# Changing a minibinder against 2-aminomuconate deaminase

The target is 2-aminomuconate deaminase from Burkholderiaceae.

Target sequence: MDTSDALPAGGHYNKWRVVGDLMFFAGQVPRDDDRKILGETLEEQTVATIRNVQKVLQSAGCDLKDLVQIRAYLADPSDFSRFNSVYAEVMGEIRPPRTMISCQLNGVLVEIDGVAAKPSV

Starting binder sequence: RRRYVAEVEEGERAMVYVGEDFVSVVFTDADGNTAIEQADRADLPTPDDVLAFLRANRDRILAEARQ

In silico complex, binder last:
Amino acid sequence: MDTSDALPAGGHYNKWRVVGDLMFFAGQVPRDDDRKILGETLEEQTVATIRNVQKVLQSAGCDLKDLVQIRAYLADPSDFSRFNSVYAEVMGEIRPPRTMISCQLNGVLVEIDGVAAKPSV
Amino acid sequence: RRRYVAEVEEGERAMVYVGEDFVSVVFTDADGNTAIEQADRADLPTPDDVLAFLRANRDRILAEARQ
Repeated sequence: MDTSDALPAGGHYNKWRVVGDLMFFAGQVPRDDDRKILGETLEEQTVATIRNVQKVLQSAGCDLKDLVQIRAYLADPSDFSRFNSVYAEVMGEIRPPRTMISCQLNGVLVEIDGVAAKPSV
Repeated sequence: RRRYVAEVEEGERAMVYVGEDFVSVVFTDADGNTAIEQADRADLPTPDDVLAFLRANRDRILAEARQ
């Protein structure tokens, strides 16, 4: 079982930064701490990616329900329908504004970045 | 079976995605909170193993979902 800690940064950048009440997080990918890809299918990688988003949010005192914007990046546009299906299963009633595009990714099928609003209290 | 639903306790469900190397689980409690788990498939080779794992780890999983 993976730990609940957020993954370390994979280059010269912060995993997240706070400006005022807004928490911005760097793109999360379906990799573990050793950069191993977590799953071969789009569905597995989407679940793993959203789990990594949750972990980075939690490291800053936020959670998925605090998301105010996300951007999803898919390696293959033919995966949009499958991504939407599993994303809806994972997110449930959490429906942040989302931009979704396809673009070349580094060895993974999906990547997600975004912004959360820190809970007041 | 590549995906299925498991009922862990009353009002709780887990959507299970079975891959070649991993089992990925989206656990939803009775209040609608979602927790996300992933495990090596070798550790949980059957649906009964997955269900037993979810039941044994229910409190930890739900604590993560309720942050």

All structures and binding effects described here come from computer prediction, and none was measured in a laboratory.

## The binder's strands and helix

What happens when the binder carries isoleucine 36 to leucine, in strand 4, and phenylalanine 53 to methionine, in its helix?

Prediction: The modelled interaction gets weaker. Neither this mutant nor the starting design can be placed reliably on the target, so contacts offer no explanation. The starting design remains the current lead.

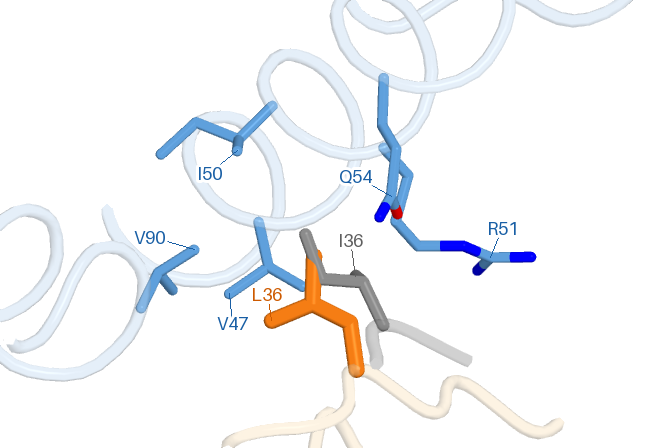
Isoleucine 36 to leucine beside target Val47, Ile50, Arg51 and Val90, with the old side chain gray, the new one orange and target residues blue. In every panel, a dashed line is a polar contact in that particular model; the text follows the consensus of the predictions, so the two can differ.

How does the binder respond to methionine 15 to isoleucine, in strand 2, with valine 26 to isoleucine, in strand 3?

Prediction: The pair is predicted to boost binding and becomes the current lead. A definite binding position emerges, with binder Ile15 against target Glu89 and binder Ile26 against target Val90. Isoleucine suits β-strands and may supply a firm nonpolar surface here, though neither change is tested alone.

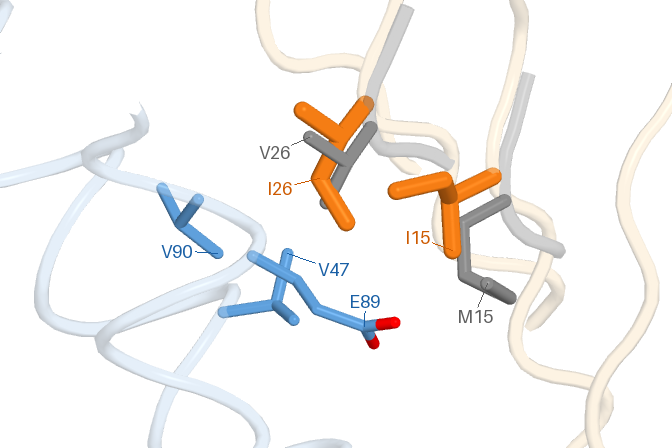
Methionine 15 to isoleucine and valine 26 to isoleucine, with target Val47, Glu89 and Val90.

What about isoleucine 36 to leucine and glutamine 38 to methionine, both in binder strand 4?

Prediction: The predicted effect is positive, and both are kept. Binder Leu36 retains the contacts with target Ile50, Arg51 and Val90 and the backbone hydrogen bond to Arg51, and also reaches Val47. Binder Met38 rests on target Leu38 and Ala48, which glutamine only grazed. Binder Ile26 gains target Val47, and Thr34 gains target Val90. Fuller nonpolar coverage probably outweighs the backbone hydrogen bonds that binder Glu20 and Phe22 lose to target Glu44.

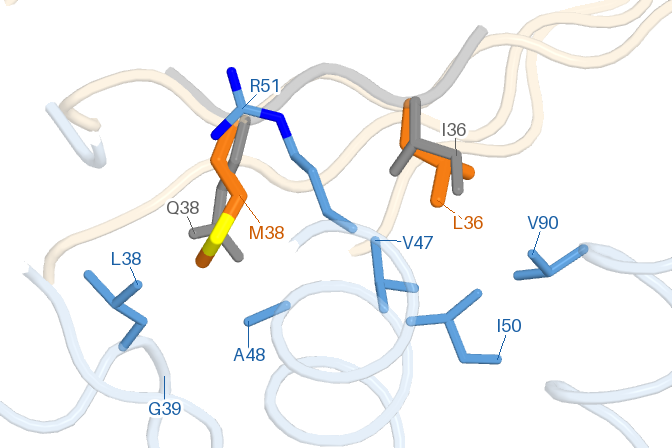
Isoleucine 36 to leucine and glutamine 38 to methionine, with target Leu38, Val47, Ala48, Ile50, Arg51 and Val90.

What follows from isoleucine 26 to valine together with leucine 36 to isoleucine?

Prediction: These reversions are predicted to diminish binding and are dropped. The shorter binder Val26 keeps target Val90 but loses Val47 and Glu89, while binder Ile36 loses target Val47 and Val90. Both side chains branch close to the backbone and seem to cover this hydrophobic patch less fully than those they replace.

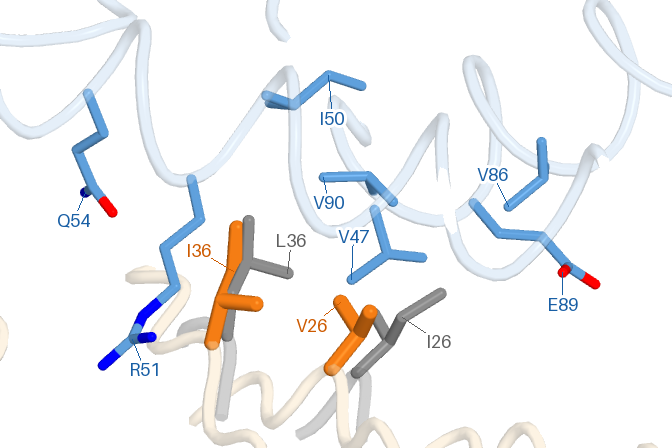
Isoleucine 26 to valine and leucine 36 to isoleucine, with target Val47, Ile50, Arg51, Glu89 and Val90.

## Around the target's Glu40 loop

What does phenylalanine 22 to histidine do in binder strand 3?

Prediction: The modelled interaction weakens, so the current lead stands. Phenylalanine lies against target Leu38 and Gly39, whereas histidine only brushes Gly39 and Glu44. With serine at binder position 24, the smaller, more polar ring apparently finds nothing to replace that packing.

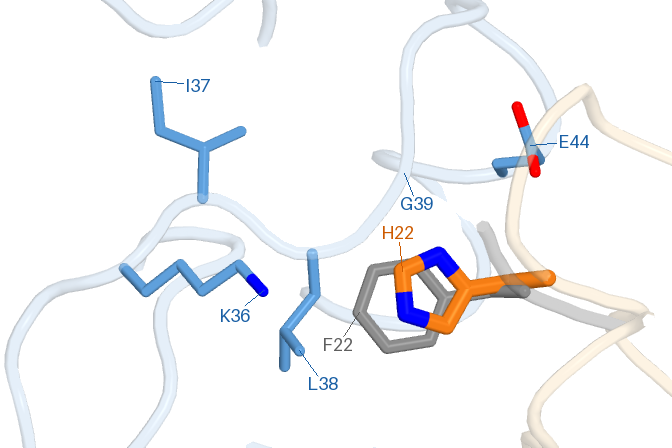
Phenylalanine 22 to histidine, with target Leu38, Gly39 and Glu44.

How does a mutant with tyrosine 17 to histidine, in strand 2, and glycine 19 to lysine, in the following loop, fare?

Prediction: It is predicted to be severely damaging and is discarded. Binder Tyr17 had touched target Glu43 and Val86 and hydrogen-bonded to Glu89, while the backbone of binder Gly19 bonded to target Glu44. The mutant has no dependable placement. Histidine may be too short, or lysine may crowd a turn suited to glycine.

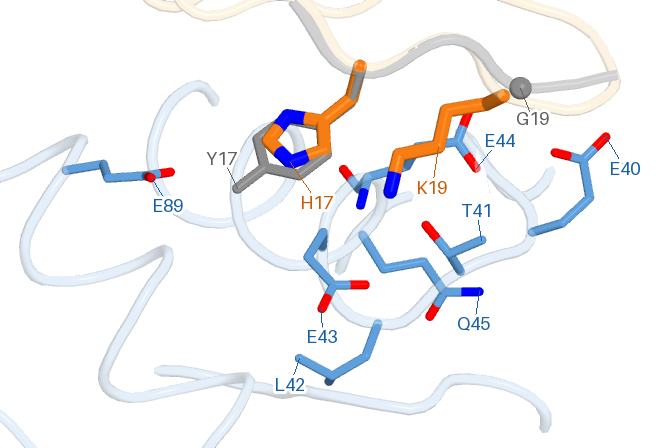
Tyrosine 17 to histidine and glycine 19 to lysine, laid onto the earlier design's pose, with target Glu40, Glu43, Glu44 and Glu89.

What is the effect of glutamate 20 to arginine in that same binder loop?

Prediction: This change is predicted to be advantageous and joins the current lead. Glutamate placed a negative charge beside target Glu40. Arginine keeps the backbone hydrogen bond to Glu40 and lays its side chain against that residue, so relief of charge repulsion is the likely benefit. Binder Ala65 also gains a backbone hydrogen bond to target Gln58.

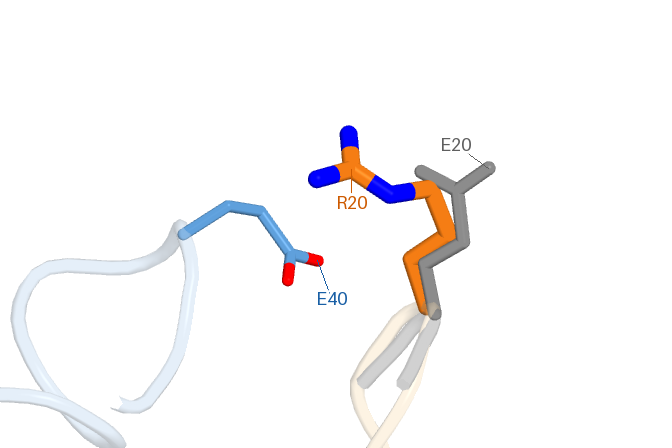
Glutamate 20 to arginine, with target Glu40.

## The sheet facing target Val47

What if the binder takes phenylalanine 22 to serine and leucine 36 to tryptophan?

Prediction: The predicted effect is strongly negative, and neither is kept. The model can no longer settle on a binding position. Serine gives up the ring that covered target Leu38 and Gly39, and tryptophan may be too bulky for leucine's place among target Val47, Ile50, Arg51 and Val90. Either could be responsible.

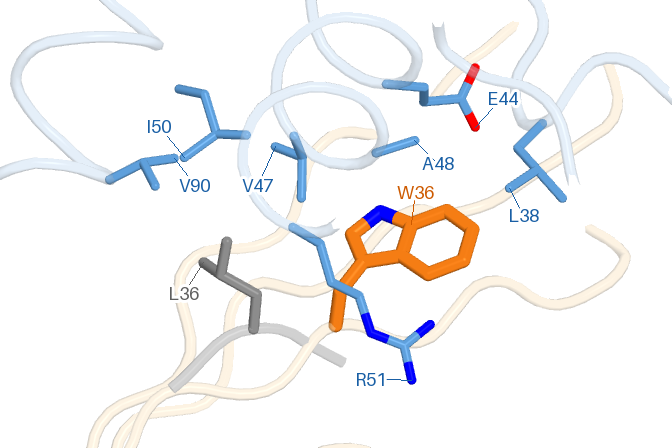
Leucine 36 to tryptophan, with target Val47, Ile50, Arg51 and Val90.

What comes of combining serine 24 to leucine, in strand 3, with leucine 36 to isoleucine and methionine 38 to leucine?

Prediction: The modelled interaction gets much weaker, leaving the current lead in place. Binder Ser24 and Leu36 had both met target Val47, and binder Met38 had covered target Leu38 and Ala48, but the mutant's placement is uncertain. All the new side chains are hydrophobic, which suggests that shape matters as well as greasiness.

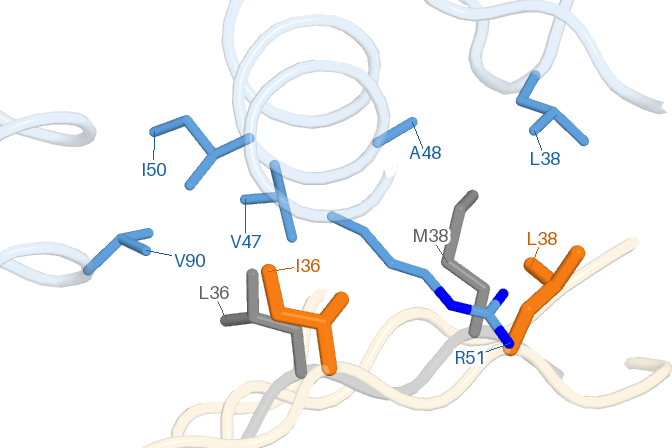
Leucine 36 to isoleucine and methionine 38 to leucine, with target Leu38, Val47, Ala48, Ile50 and Val90.

## Contacts with target Glu40, Glu44 and Glu89

How do isoleucine 15 to lysine and arginine 20 to histidine affect the binder?

Prediction: They are predicted to diminish binding sharply and are set aside. Binder Lys15 still touches target Glu89 but forms no salt bridge. Binder His20 stays against target Glu40 without the backbone hydrogen bond, and binder Asp21 now sits near Glu40's like charge. Binder Ala65 also loses its bond to target Gln58. These shifts may contribute, but they hardly explain so large a drop.

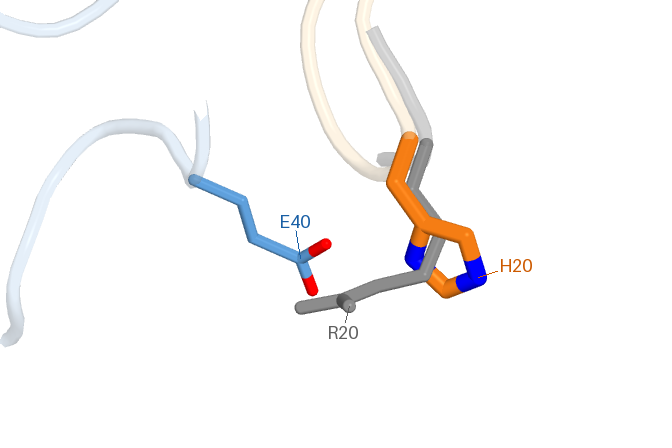
Arginine 20 to histidine, with target Glu40.

What happens with phenylalanine 22 to asparagine and serine 24 to proline?

Prediction: The predicted effect is negative, so the current lead holds. Binder Asn22 only skims target Leu38 and Gly39, where phenylalanine sat firmly. Binder Pro24 adds target Glu44 to the Val47 contact, but proline lacks the backbone NH used in strand pairing. Binder Arg20 trades its backbone hydrogen bond to target Glu40 for a salt bridge, which evidently does not compensate.

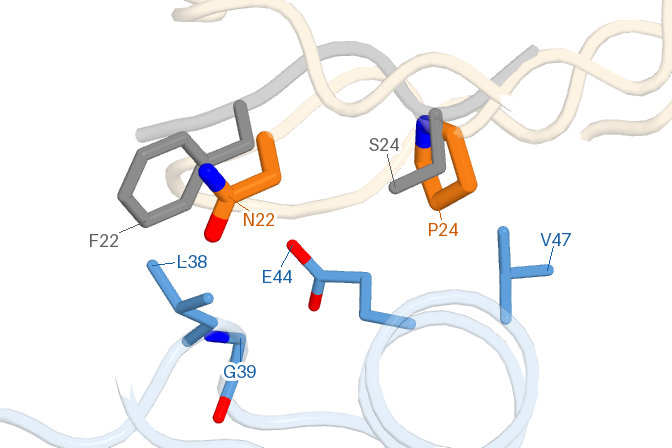
Phenylalanine 22 to asparagine and serine 24 to proline, with target Leu38, Gly39, Glu44 and Val47.

What about a mutant with serine 24 to phenylalanine, threonine 34 to methionine, phenylalanine 53 to tyrosine and glutamine 67 to serine?

Prediction: The modelled interaction gets stronger, and all four changes carry forward. Binder Phe24 spans target Leu38, Gly39, Glu44 and Val47, where serine met only Val47. In strand 4, binder Met34 settles onto target Val90, which threonine just grazed. Binder position 53 has no lasting target contact either way, and the terminal Ser67 loosens its contact with target Gln58. Added nonpolar surface plausibly outweighs the losses, including binder Leu36's backbone bond to target Arg51, but no single change can be credited.

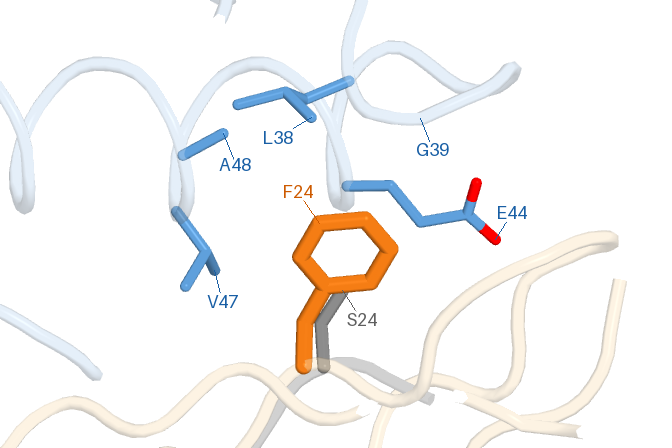
Serine 24 to phenylalanine, with target Leu38, Gly39, Glu44 and Val47.

How does the binder take arginine 1 to glutamine, phenylalanine 22 to tryptophan and phenylalanine 24 to aspartate?

Prediction: The set is predicted to be highly damaging and is not adopted. No reliable complex emerges. Binder Asp24 would put a negative charge where phenylalanine touched target Glu44 and Val47, a probable mismatch. The larger ring of binder Trp22 near target Leu38, or the loss of binder Arg1 from target Thr41, could also matter.

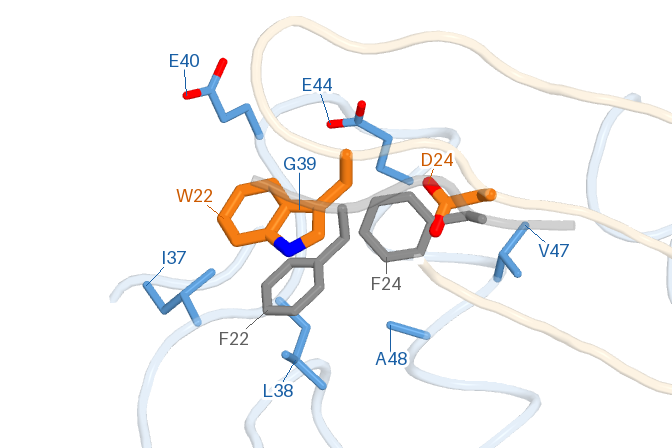
Phenylalanine 22 to tryptophan and phenylalanine 24 to aspartate, with target Leu38, Gly39, Glu40, Glu44 and Val47.

What does tyrosine 17 to phenylalanine do by itself?

Prediction: Removing this hydroxyl is predicted to diminish binding, so tyrosine stays. The binder's ring still meets target Glu43, but it exchanges Val86 for Val47 and loses the hydrogen bond to Glu89. The hydroxyl likely both satisfies the carboxylate and holds the ring in position.

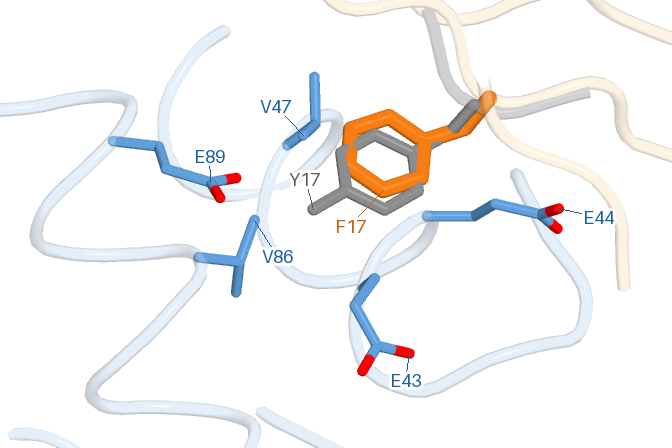
Tyrosine 17 to phenylalanine, with target Glu43, Val47, Val86 and Glu89.

## Strand 3 and its neighbors

What results from phenylalanine 24 to threonine with isoleucine 26 to valine?

Prediction: The modelled interaction becomes far weaker, and the current lead is unchanged. Binder Phe24 and Ile26 had both touched target Val47, with Ile26 also reaching Glu89 and Val90. Shrinking them together may leave too little coverage, though the mutant docks too uncertainly to show it.

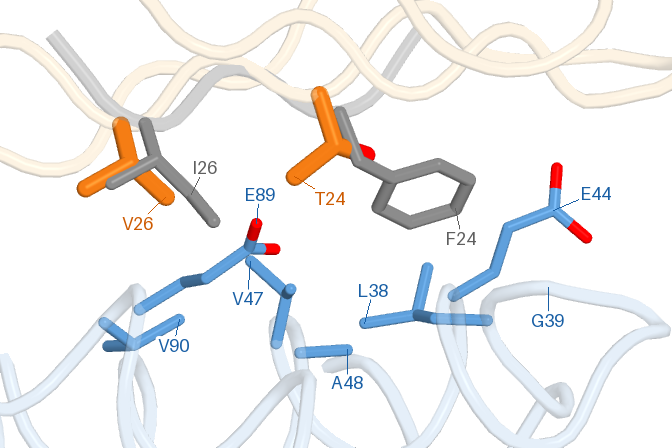
Phenylalanine 24 to threonine and isoleucine 26 to valine, with target Glu44, Val47, Glu89 and Val90.

How do arginine 20 to proline, phenylalanine 24 to isoleucine and leucine 36 to isoleucine work together?

Prediction: Their predicted effect is strongly negative, and they are dropped. Binder Pro20 touches target Glu40 and Thr41 but loses the backbone hydrogen bond. Binder Ile24 gives up target Leu38 and Gly39, and Ile36 gives up target Val90, while binder Ile26 slips off target Val47 and Glu89. New hydrogen bonds from binder Asp21 and Ile36 seem unable to offset the thinner packing, and Asp21 approaches the like charge of target Glu44.

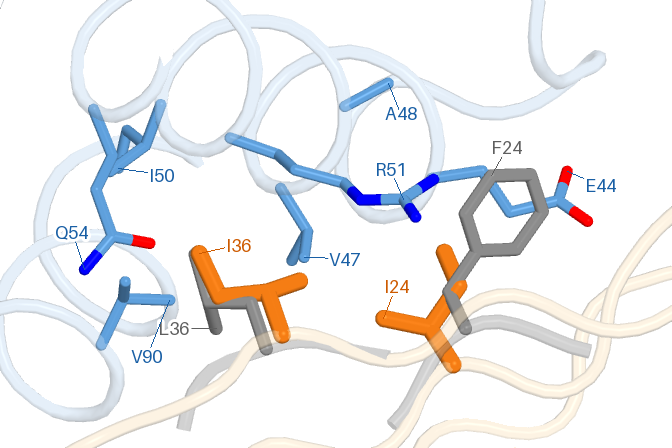
Phenylalanine 24 to isoleucine and leucine 36 to isoleucine, with target Glu44, Val47, Ile50, Arg51 and Val90.

What happens when phenylalanine 22 to histidine accompanies phenylalanine 24 to alanine?

Prediction: The pair is predicted to be advantageous and becomes the current lead. Binder Ala24 keeps target Glu44 and Val47 but releases Leu38 and Gly39. Binder His22 covers both, where Phe22 had only Leu38, and hydrogen-bonds to target Glu40 and the Gly39 backbone. Binder Gly19 and Asp21 gain backbone bonds to target Glu44 and Glu40, respectively. Histidine was unfavorable beside Ser24, so its value seems to depend on context, perhaps on alanine letting the strand seat closely.

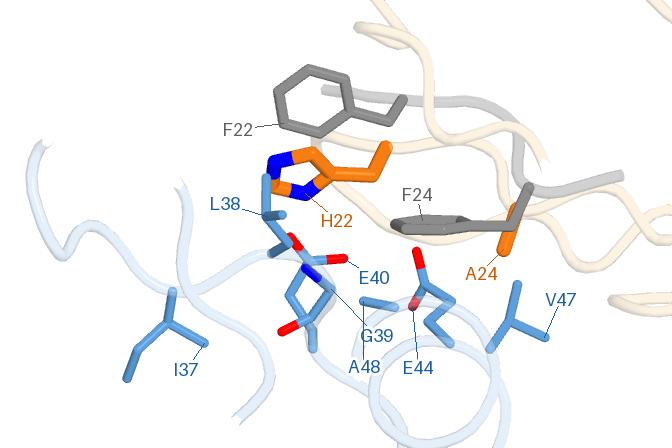
Phenylalanine 22 to histidine and phenylalanine 24 to alanine, with target Leu38, Gly39, Glu40, Glu44 and Val47.

What is the effect of valine 18 to alanine, methionine 34 to arginine and proline 47 to glutamate?

Prediction: Together they are predicted to boost binding and are kept. Binder Arg34 exchanges methionine's contact with target Val90 for a hydrogen bond to the Glu89 backbone. Binder position 18, in strand 2, only grazes target Glu44 before and after, and position 47, in the binder's helix, makes no lasting contact. Binder His22 loses its bond to target Glu40. Arginine may suit the exposed carbonyls at a helix end, but the other changes could help through the fold.

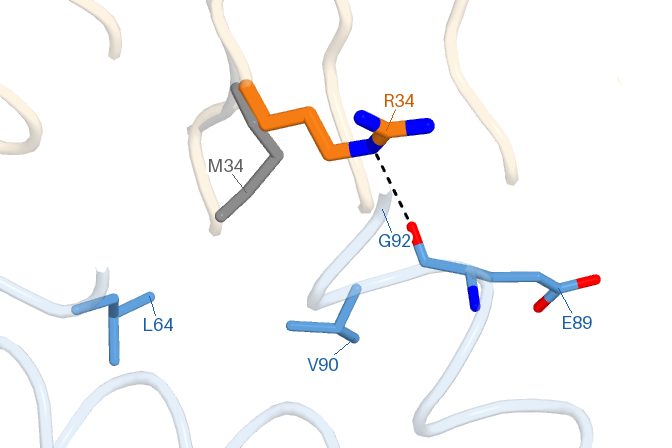
Methionine 34 to arginine, with target Glu89, Val90 and Gly92.

## What this target wants

That last mutant is the best design overall, with a confidently modelled interface and predicted binding far better than the start.

Final binder sequence: RRRYVAEVEEGERAIVYAGRDHVAVIFTDADGNRALEMADRADLPTEDDVLAYLRANRDRILAEARS

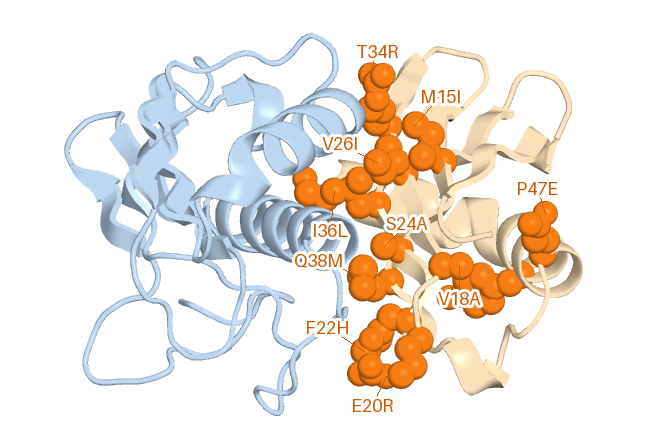
The whole final complex, with the target pale blue, the binder pale orange and side chains that differ from the start as orange spheres.

The predictions favor a nonpolar sheet face over target Leu38, Val47, Ala48, Ile50 and Val90, supplied by binder Ile26, Leu36 and Met38, with Ile15 against target Glu89. Binder positions 22 and 24 are best chosen together, with histidine bonding to the target loop and alanine beside it doing best.

At the acidic rim, the models favor the hydroxyl of binder Tyr17 for target Glu89 and arginine at binder position 20, which ends up in a salt bridge with target Glu40. Binder Arg2 and Arg3 pair with target Glu40 and Glu89, while binder Glu37 and Glu64 pair with target Arg51. Backbone hydrogen bonds link binder Gly19 to target Glu44 and binder Ala65 to target Gln54 and Gln58, and binder Arg34 bonds to the target Glu89 backbone.

The predictions argue against glutamate at binder position 20 and against losing the Tyr17 hydroxyl. Less certainly, since these changes came with others, they disfavor returning to valine at 26 or isoleucine at 36, as well as tryptophan at 36, lysine at 15 or 19, and aspartate, proline or branched side chains at 24.